# Designing a minibinder for a 4'-phosphopantetheinyl transferase

Exposed β-strands pose an awkward chemical problem. Their backbone offers hydrogen bonds to almost any sequence, while the side chains around them mix greasy surfaces with charges that are costly to strip of water. That was the problem at this site on a 4'-phosphopantetheinyl transferase family protein from Gammaproteobacteria. All structures and binding outcomes here were computed, and none was measured.

Target: MKSEHARVRTQAGLDLLAHALRGLDVAESAIERIGFGAGGRPEISGAPGFSISHSDRLVACAVDDDTRDSRPGEHRLVGLDVEARRPIVPARLARLMSPGQAAIVEDEPDRFFDFWCAREATVKASGRVGLARIRSLDLHGDHARLDAHDWPLQPLDLVPGYAACIASDRPIGPVRSERITLTG

Starting 63-residue binder: MRLVLNLRQWRALRRRLRPSVVVAARELDDVDSRITEDEDAQYVVEFDENGNYTVTITRRRRR

Computed backbone of the complex, before any changes:
Amino acid sequence: MKSEHARVRTQAGLDLLAHALRGLDVAESAIERIGFGAGGRPEISGAPGFSISHSDRLVACAVDDDTRDSRPGEHRLVGLDVEARRPIVPARLARLMSPGQAAIVEDEPDRFFDFWCAREATVKASGRVGLARIRSLDLHGDHARLDAHDWPLQPLDLVPGYAACIASDRPIGPVRSERITLTG
Amino acid sequence: MRLVLNLRQWRALRRRLRPSVVVAARELDDVDSRITEDEDAQYVVEFDENGNYTVTITRRRRR
Repeated sequence: MKSEHARVRTQAGLDLLAHALRGLDVAESAIERIGFGAGGRPEISGAPGFSISHSDRLVACAVDDDTRDSRPGEHRLVGLDVEARRPIVPARLARLMSPGQAAIVEDEPDRFFDFWCAREATVKASGRVGLARIRSLDLHGDHARLDAHDWPLQPLDLVPGYAACIASDRPIGPVRSERITLTG
Repeated sequence: MRLVLNLRQWRALRRRLRPSVVVAARELDDVDSRITEDEDAQYVVEFDENGNYTVTITRRRRR
């Protein structure tokens, strides 16, 4: 049961990656070469950086679109996180926030997911994930500070009811967000 | 600014837009698990003040 849900989400994430790569004229067969870097982050050698995230019913994939200006052997690091907004008890989450953020969340509980998404996206972009790392980084609005480096951030409005954020090791230029829906 | 496009118009616009990052999202309850371009789909493009933009791709459920 649990492995079946994980398999469906994994396949949905790979389908989104294939879709994004087709839009960049990258052969979707590149997905067959997915490997894992030293820190466990998935990557495709020679292809754009990417990050896949899911929460509740939402699956999303971010792909670096800077193929024309890519230096040999250098890929933009991209982290993506999405989080279903849901009720929280702020006091139970205080250790996951700075004092200033905790004060904001007391008045606006949904803002917790914005802060958490930014933290998660940053740690994913860095390639080494862990709760201690998520807790230790600093958020400064348009960037995070982690590993003595700045990590540009871009919050996204992908789907109502979800927080979403991209982080990168380089400035994030124009973002195209694609939301795929069905009617009928 | 908000544009409502068909597939051909979207393809033409997409060739002129050069984003830095592309993010695609869908909900898991979609019937068609493969994402393909659809001549009957509607593409709603909305730009913000920073040059970012959102494309809402609406497809009819298959019968």

The binder began with one strand, around its Val23, paired with two target strands, and another, around its Val55, running along the target's C-terminal stretch. Each step mutated the running best, initially this design.

Step 1. V23F changed a binder strand residue that lay against the target's Ala62, Leu80, Leu156, Leu158 and Ile166. It was predicted to stabilize the complex and became the running best. Phe23 kept the backbone hydrogen bonds and the leucine contacts, trading Ala62 and Ile166 for the target's Ala60, Val82, Ala164 and Ser177. The ring probably filled this hydrophobic pocket more completely.

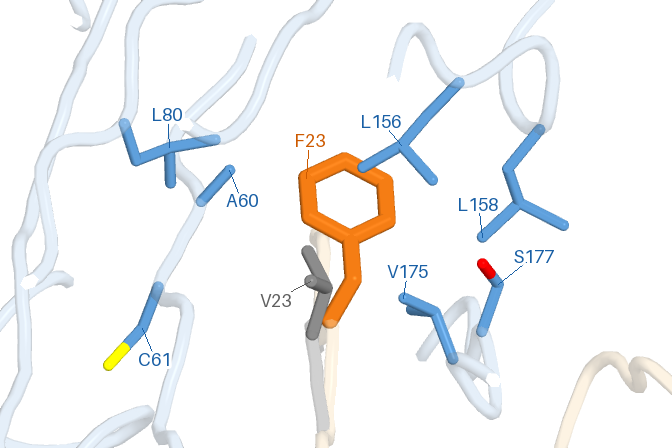
V23F, with the old side chain gray, the new one orange and target residues blue, including Ala60, Leu80, Leu156 and Leu158. Here and below, any dashes link polar atoms that lie close in one sampled model; a bond that most other predictions lack is treated as absent in the text.

Step 2. R26I, on the same strand, replaced an arginine resting on the target's Leu16, Ile180 and Leu182. Compared with the running best, it was predicted to preserve affinity, and it was not kept. Isoleucine still reached Leu16 and Ile180, suggesting that a hydrocarbon could stand in for arginine's aliphatic stem.

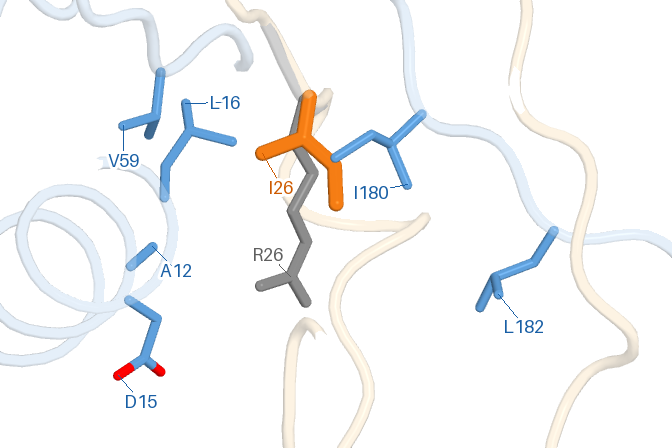
R26I with target Leu16, Ile180 and Leu182.

Step 3. L17M altered a loop leucine that only grazed the target's Arg176. Modelled binding was essentially untouched, so the running best stood. Methionine settled against Arg176, but this peripheral contact apparently added little.

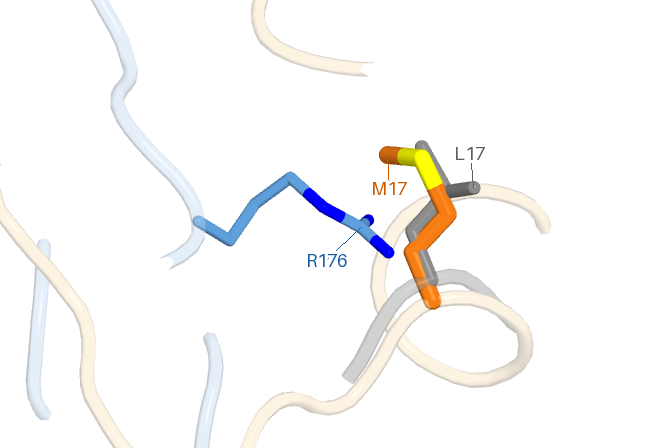
L17M with target Arg176.

Step 4. L17A+E27R shortened that leucine and reversed the charge of the binder's Glu27, which formed a salt bridge with the target's Arg179. We'd expect this variant to bind more weakly than the running best, and it was dropped. Arg27 lost the bridge and only brushed the target, including its Arg57. A positive charge near arginines was a plausible cause, though L17A may have contributed.

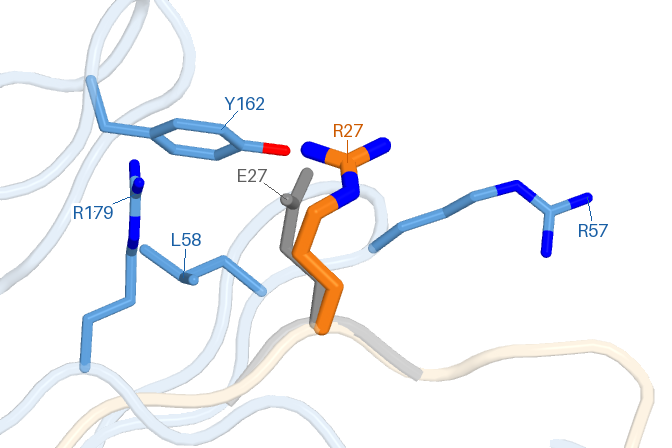
E27R with target Arg57, Leu58, Tyr162 and Arg179.

Step 5. E27A+R34H changed the same glutamate and a loop arginine that skimmed the target's Gln11, Asp15 and Leu182. The pair was predicted to destabilize the complex severely and was discarded. Neither new side chain made much contact. The missing salt bridge was again a suspect, but the two mutations could not be separated.

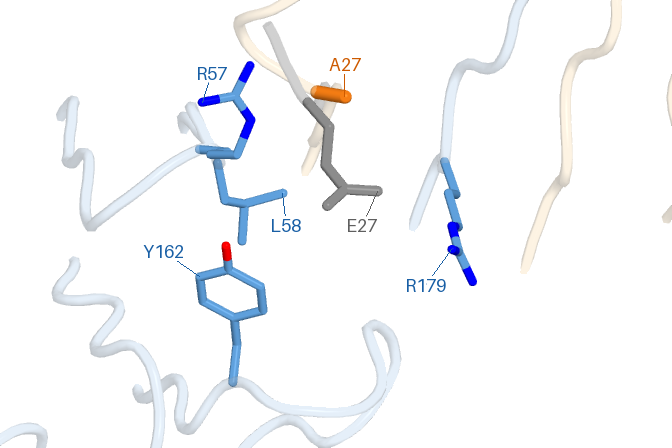
E27A with target Arg57, Leu58, Tyr162 and Arg179.

Step 6. A24F enlarged a strand alanine whose backbone bonded to the target's Cys61. Predicted affinity fell below the running best's, and alanine stayed. The ring gained contacts with the target's His19, Ala20 and Glu178, but probably crowded the space between that helix and the sheet.

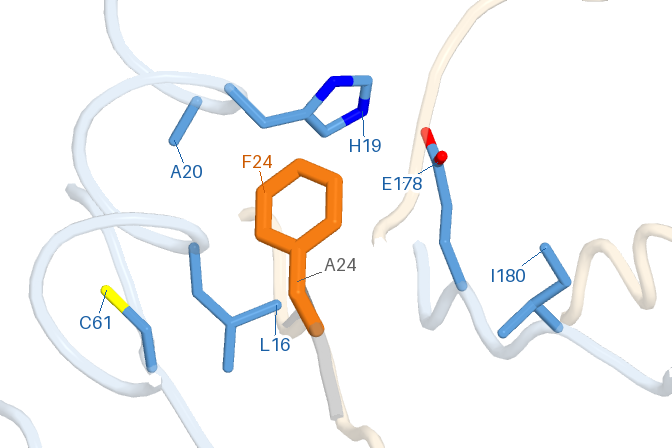
A24F with target His19, Ala20, Cys61 and Glu178.

Step 7. I35M changed a loop isoleucine nestled against the target's Asp15, Leu16, His19, Ile180 and Leu182, its backbone bonded to Asp15 and Arg22. Binding would probably be compromised, so the mutation was set aside. Methionine reached the target's Glu178 and made a backbone bond to His19, but lost Asp15, Arg22 and Leu182. Isoleucine's compact, branched shape may have seated the loop better.

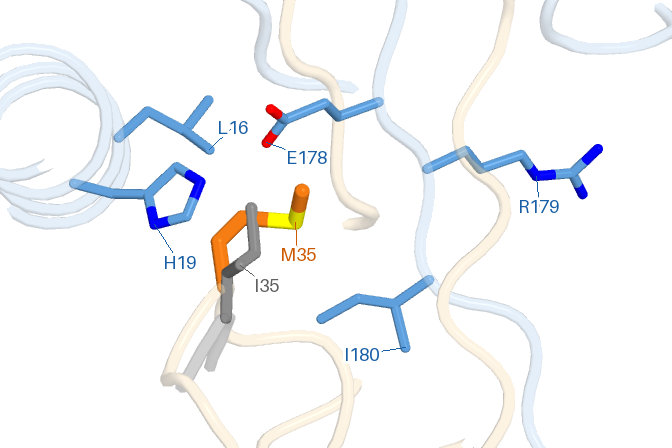
I35M with target Leu16, His19, Glu178 and Ile180, the old binder overlaid on the new pose.

Step 8. F23V+I35A shrank both that isoleucine and the phenylalanine in the target's leucine-lined pocket. Expected binding was weaker than the running best's, and neither mutation was kept. Val23 lost the target's Ala60, Leu80 and Val82, while Ala35 made only a glancing contact with its Arg22. Undoing step 1 could account for the decline, leaving the cost of I35A uncertain.

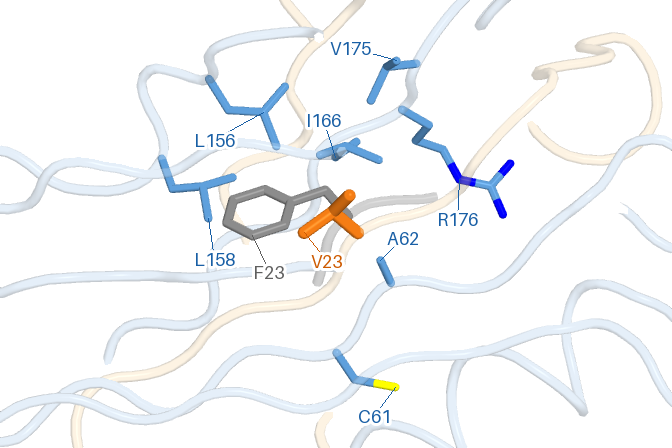
F23V with target Ala62, Leu156, Leu158 and Ile166.

Step 9. F23Y+A24L added a hydroxyl to the pocket ring and enlarged the neighboring alanine, opposite the target's Cys61. The modelled complex was strongly destabilized, and the pair was rejected. Tyr23 lost the target's Val82 and Ala164, while Leu24 pressed against its Leu16, His19, Ala20 and Glu178. A buried hydroxyl, crowding like that inferred in step 6, or both could have been responsible.

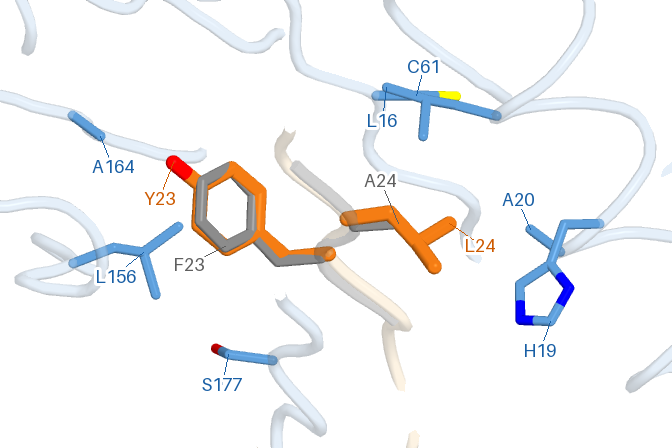
F23Y+A24L with target Leu16, His19, Ala20, Leu156 and Ala164.

Step 10. T56S, on the binder's other interface strand, took a methyl group from a threonine lying against the target's Thr181. It was predicted to reduce affinity relative to the running best and was not adopted. Serine scarcely reached Thr181. The methyl probably supplied that packing, and threonine's β-branching also favors strands.

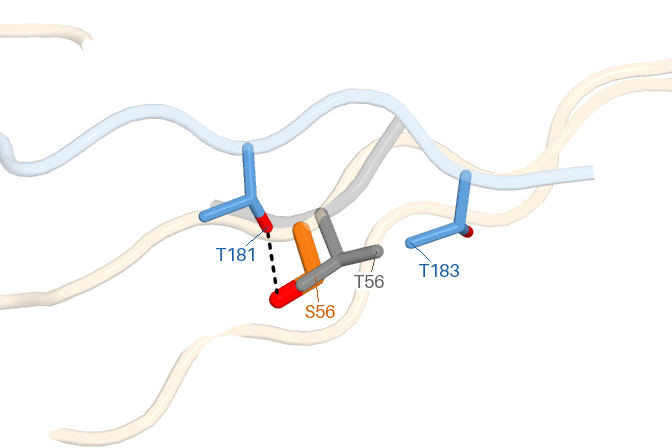
T56S with target Thr181 and Thr183.

Step 11. R59I replaced a strand arginine whose backbone bonded to the target's Thr183. Binding would probably be improved, and this became the running best. Ile59 added backbone bonding to the target's Thr181 without notable side-chain packing. Its β-branching may have steadied the strand, though arginine had made the same bonds in the starting design.

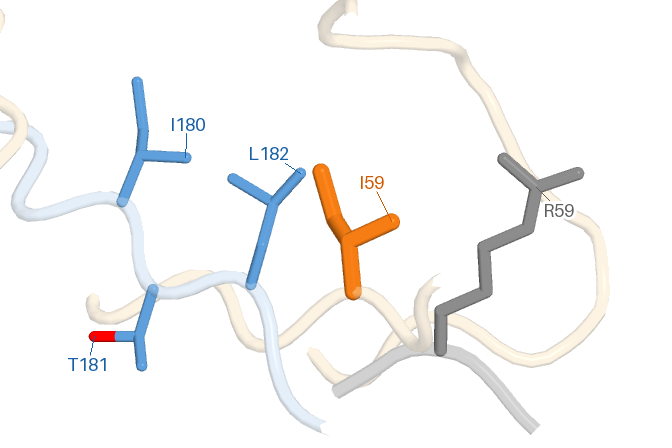
R59I with target Ile180, Thr181 and Leu182, the old binder overlaid on the new pose.

Step 12. Y53T+R60P changed both ends of that strand. The binder's Tyr53 leaned on and hydrogen-bonded to the target's Arg176, while its Arg60 just reached the target's Thr183. We'd expect stronger binding than the running best's, and both mutations were carried forward. Thr53 lost the bond to Arg176 but kept the packing and backbone pairing, Pro60 stayed peripheral, and the binder's Thr58 gained contact with Thr183. A stiffer strand might explain the gain, but neither mutation could be credited alone.

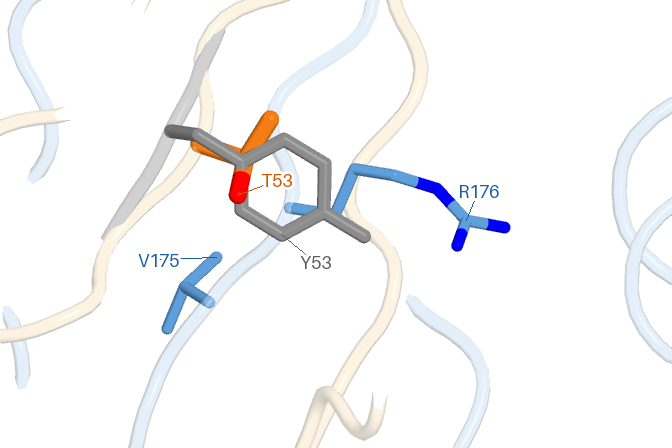
Y53T with target Val175 and Arg176.

Step 13. T54V swapped a hydroxyl for a methyl on a strand residue lightly touching the target's Leu158 and Ser177. The predicted stability of the complex was about unchanged, so threonine stayed. Valine made the same faint contacts, suggesting that polarity mattered little here.

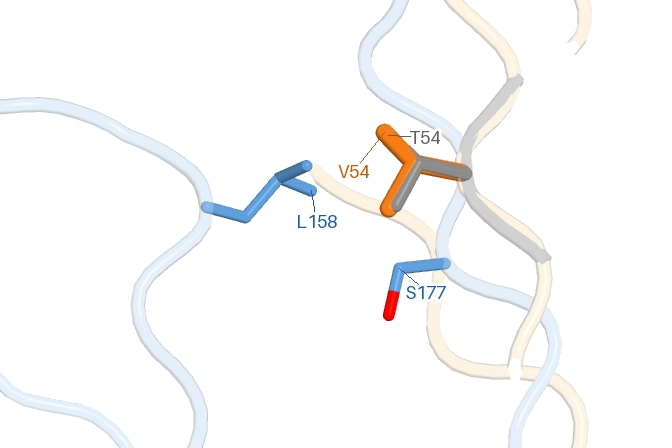
T54V with target Leu158 and Ser177.

Step 14. V22H replaced a strand valine that rested on the target's Leu24 and paired with its Val63 backbone. It was predicted to reduce affinity sharply against the running best and was discarded. The variant could not be placed reliably, so its contacts were unknown. A larger, polar ring may have suited this hydrophobic spot poorly.

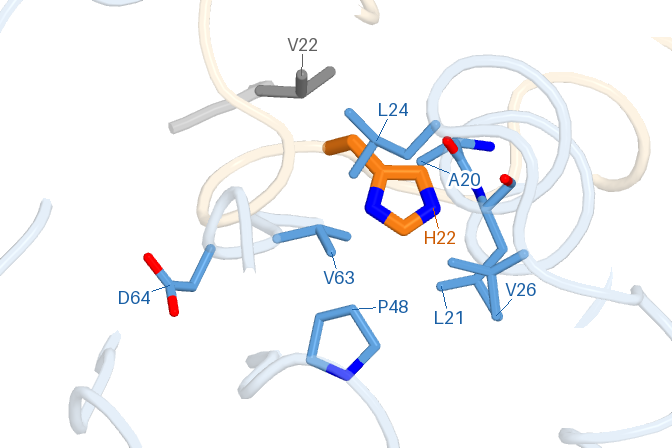
V22H overlaid on the earlier design's pose, with target Leu21, Leu24 and Val63.

Step 15. V22P+R61Y changed that valine and a tail arginine that packed and hydrogen-bonded with the target's Leu182 and Thr183. Binding would probably be badly compromised, and the pair was dropped. Again no trustworthy pose emerged. Proline has no backbone NH and could have broken the strand pairing, although R61Y's share was unknown.

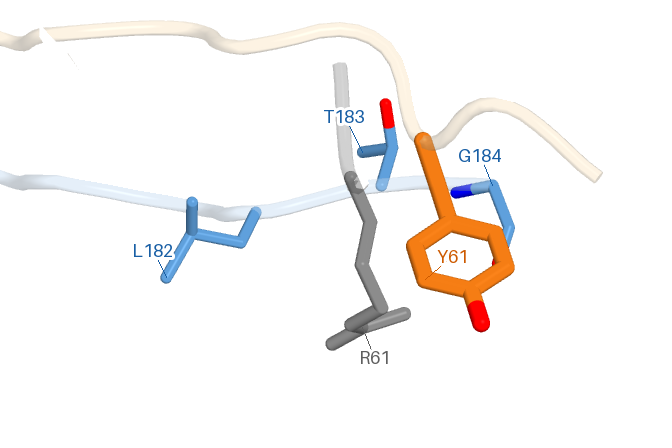
R61Y overlaid on the earlier design's pose, with target Leu182, Thr183 and Gly184.

Step 16. V55Q put a polar side chain where a strand valine lay against the target's Arg176 and Glu178. Expected binding was weaker than the running best's, so valine stayed. Glutamine kept the same partners, leaving the local contacts uninformative. Its lower strand propensity was one possible reason.

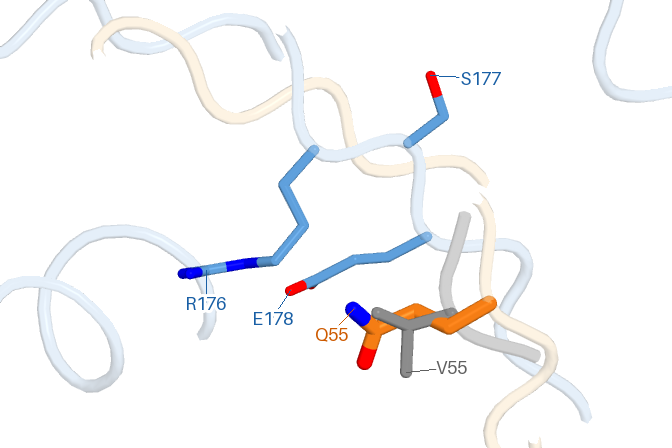
V55Q with target Arg176, Ser177 and Glu178.

Step 17. F23W+I59R enlarged the pocket ring and reverted the isoleucine paired with the target's Thr181 and Thr183. The combination was predicted to destabilize the complex greatly and was not kept. Trp23 held the pocket contacts and added the target's Ala164, while Arg59 lost the bond to Thr181. The reversion probably cost something, and the indole may have been too bulky.

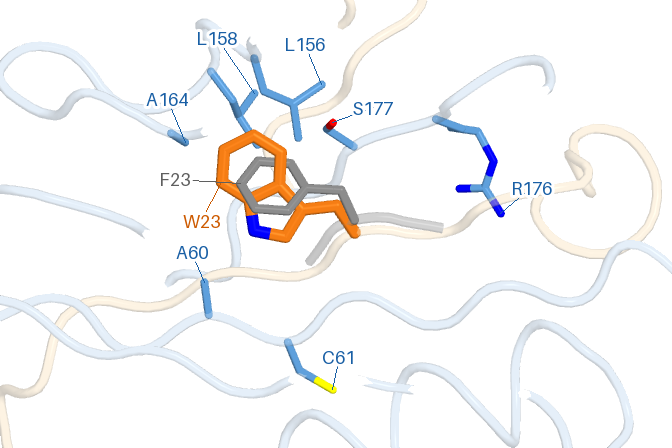
F23W with target Ala60, Leu156, Leu158 and Ala164.

Step 18. E27L replaced the glutamate that touched the target's Val159 and bridged to its Arg179. Predicted affinity fell far below the running best's, and glutamate stayed. The binder's position became uncertain. Together with steps 4 and 5, this lone mutation suggested that the carboxylate mattered, though charge alone did not explain why the variant with arginine here suffered least.

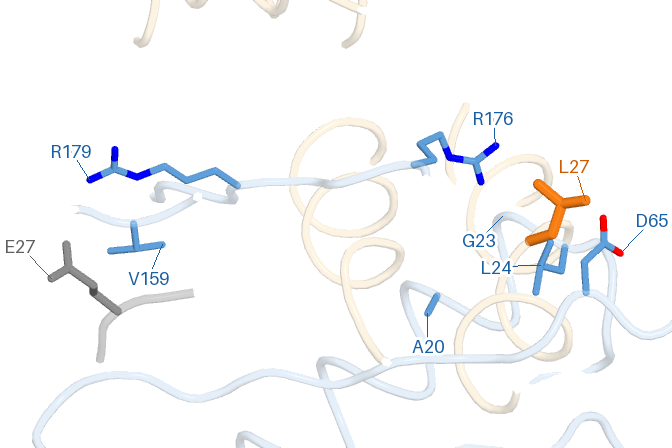
E27L overlaid on the earlier design's pose, with target Val159, Arg176 and Arg179.

The overall best was the design from step 12, carrying V23F+Y53T+R59I+R60P. It was predicted to bind far better than the start, with a confidently modelled interface.

Final binder: MRLVLNLRQWRALRRRLRPSVVFAARELDDVDSRITEDEDAQYVVEFDENGNTTVTITIPRRR

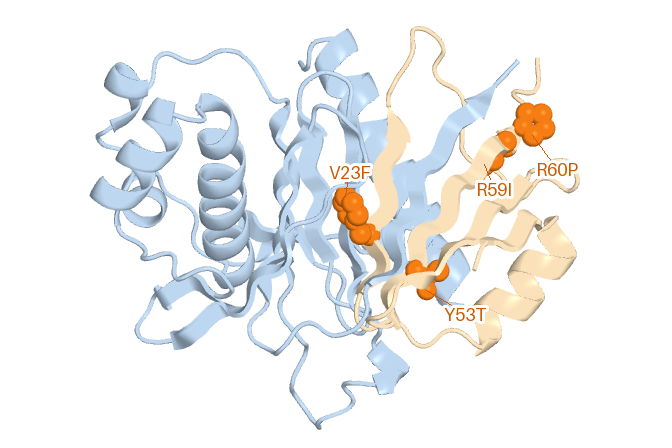
The final complex, with the target pale blue, the binder pale orange and side chains that differ from the start as orange spheres.

For this target, the predictions favored two well-paired binder strands with a few closely fitted side chains. On the first, they favored Phe23 in the pocket formed by the target's Ala60, Leu80, Leu156 and Leu158, flanked by a compact hydrophobic Val22 and a small Ala24. The binder's Glu27 supplied an acid for the target's Arg179, and its Ile35 covered the target's Leu16, His19 and Ile180. Along the second strand, they favored β-branched residues at binder positions 55, 56 and 59, plus Thr53 and Pro60 as a pair. Binder positions 17, 26 and 54 tolerated the substitutions tried.

The predictions argued against histidine at binder position 22, bulk at 24, losing the acid at 27 and methionine at 35. Proline at 22 and tyrosine or tryptophan at 23 also looked risky, though each was tried only alongside another mutation.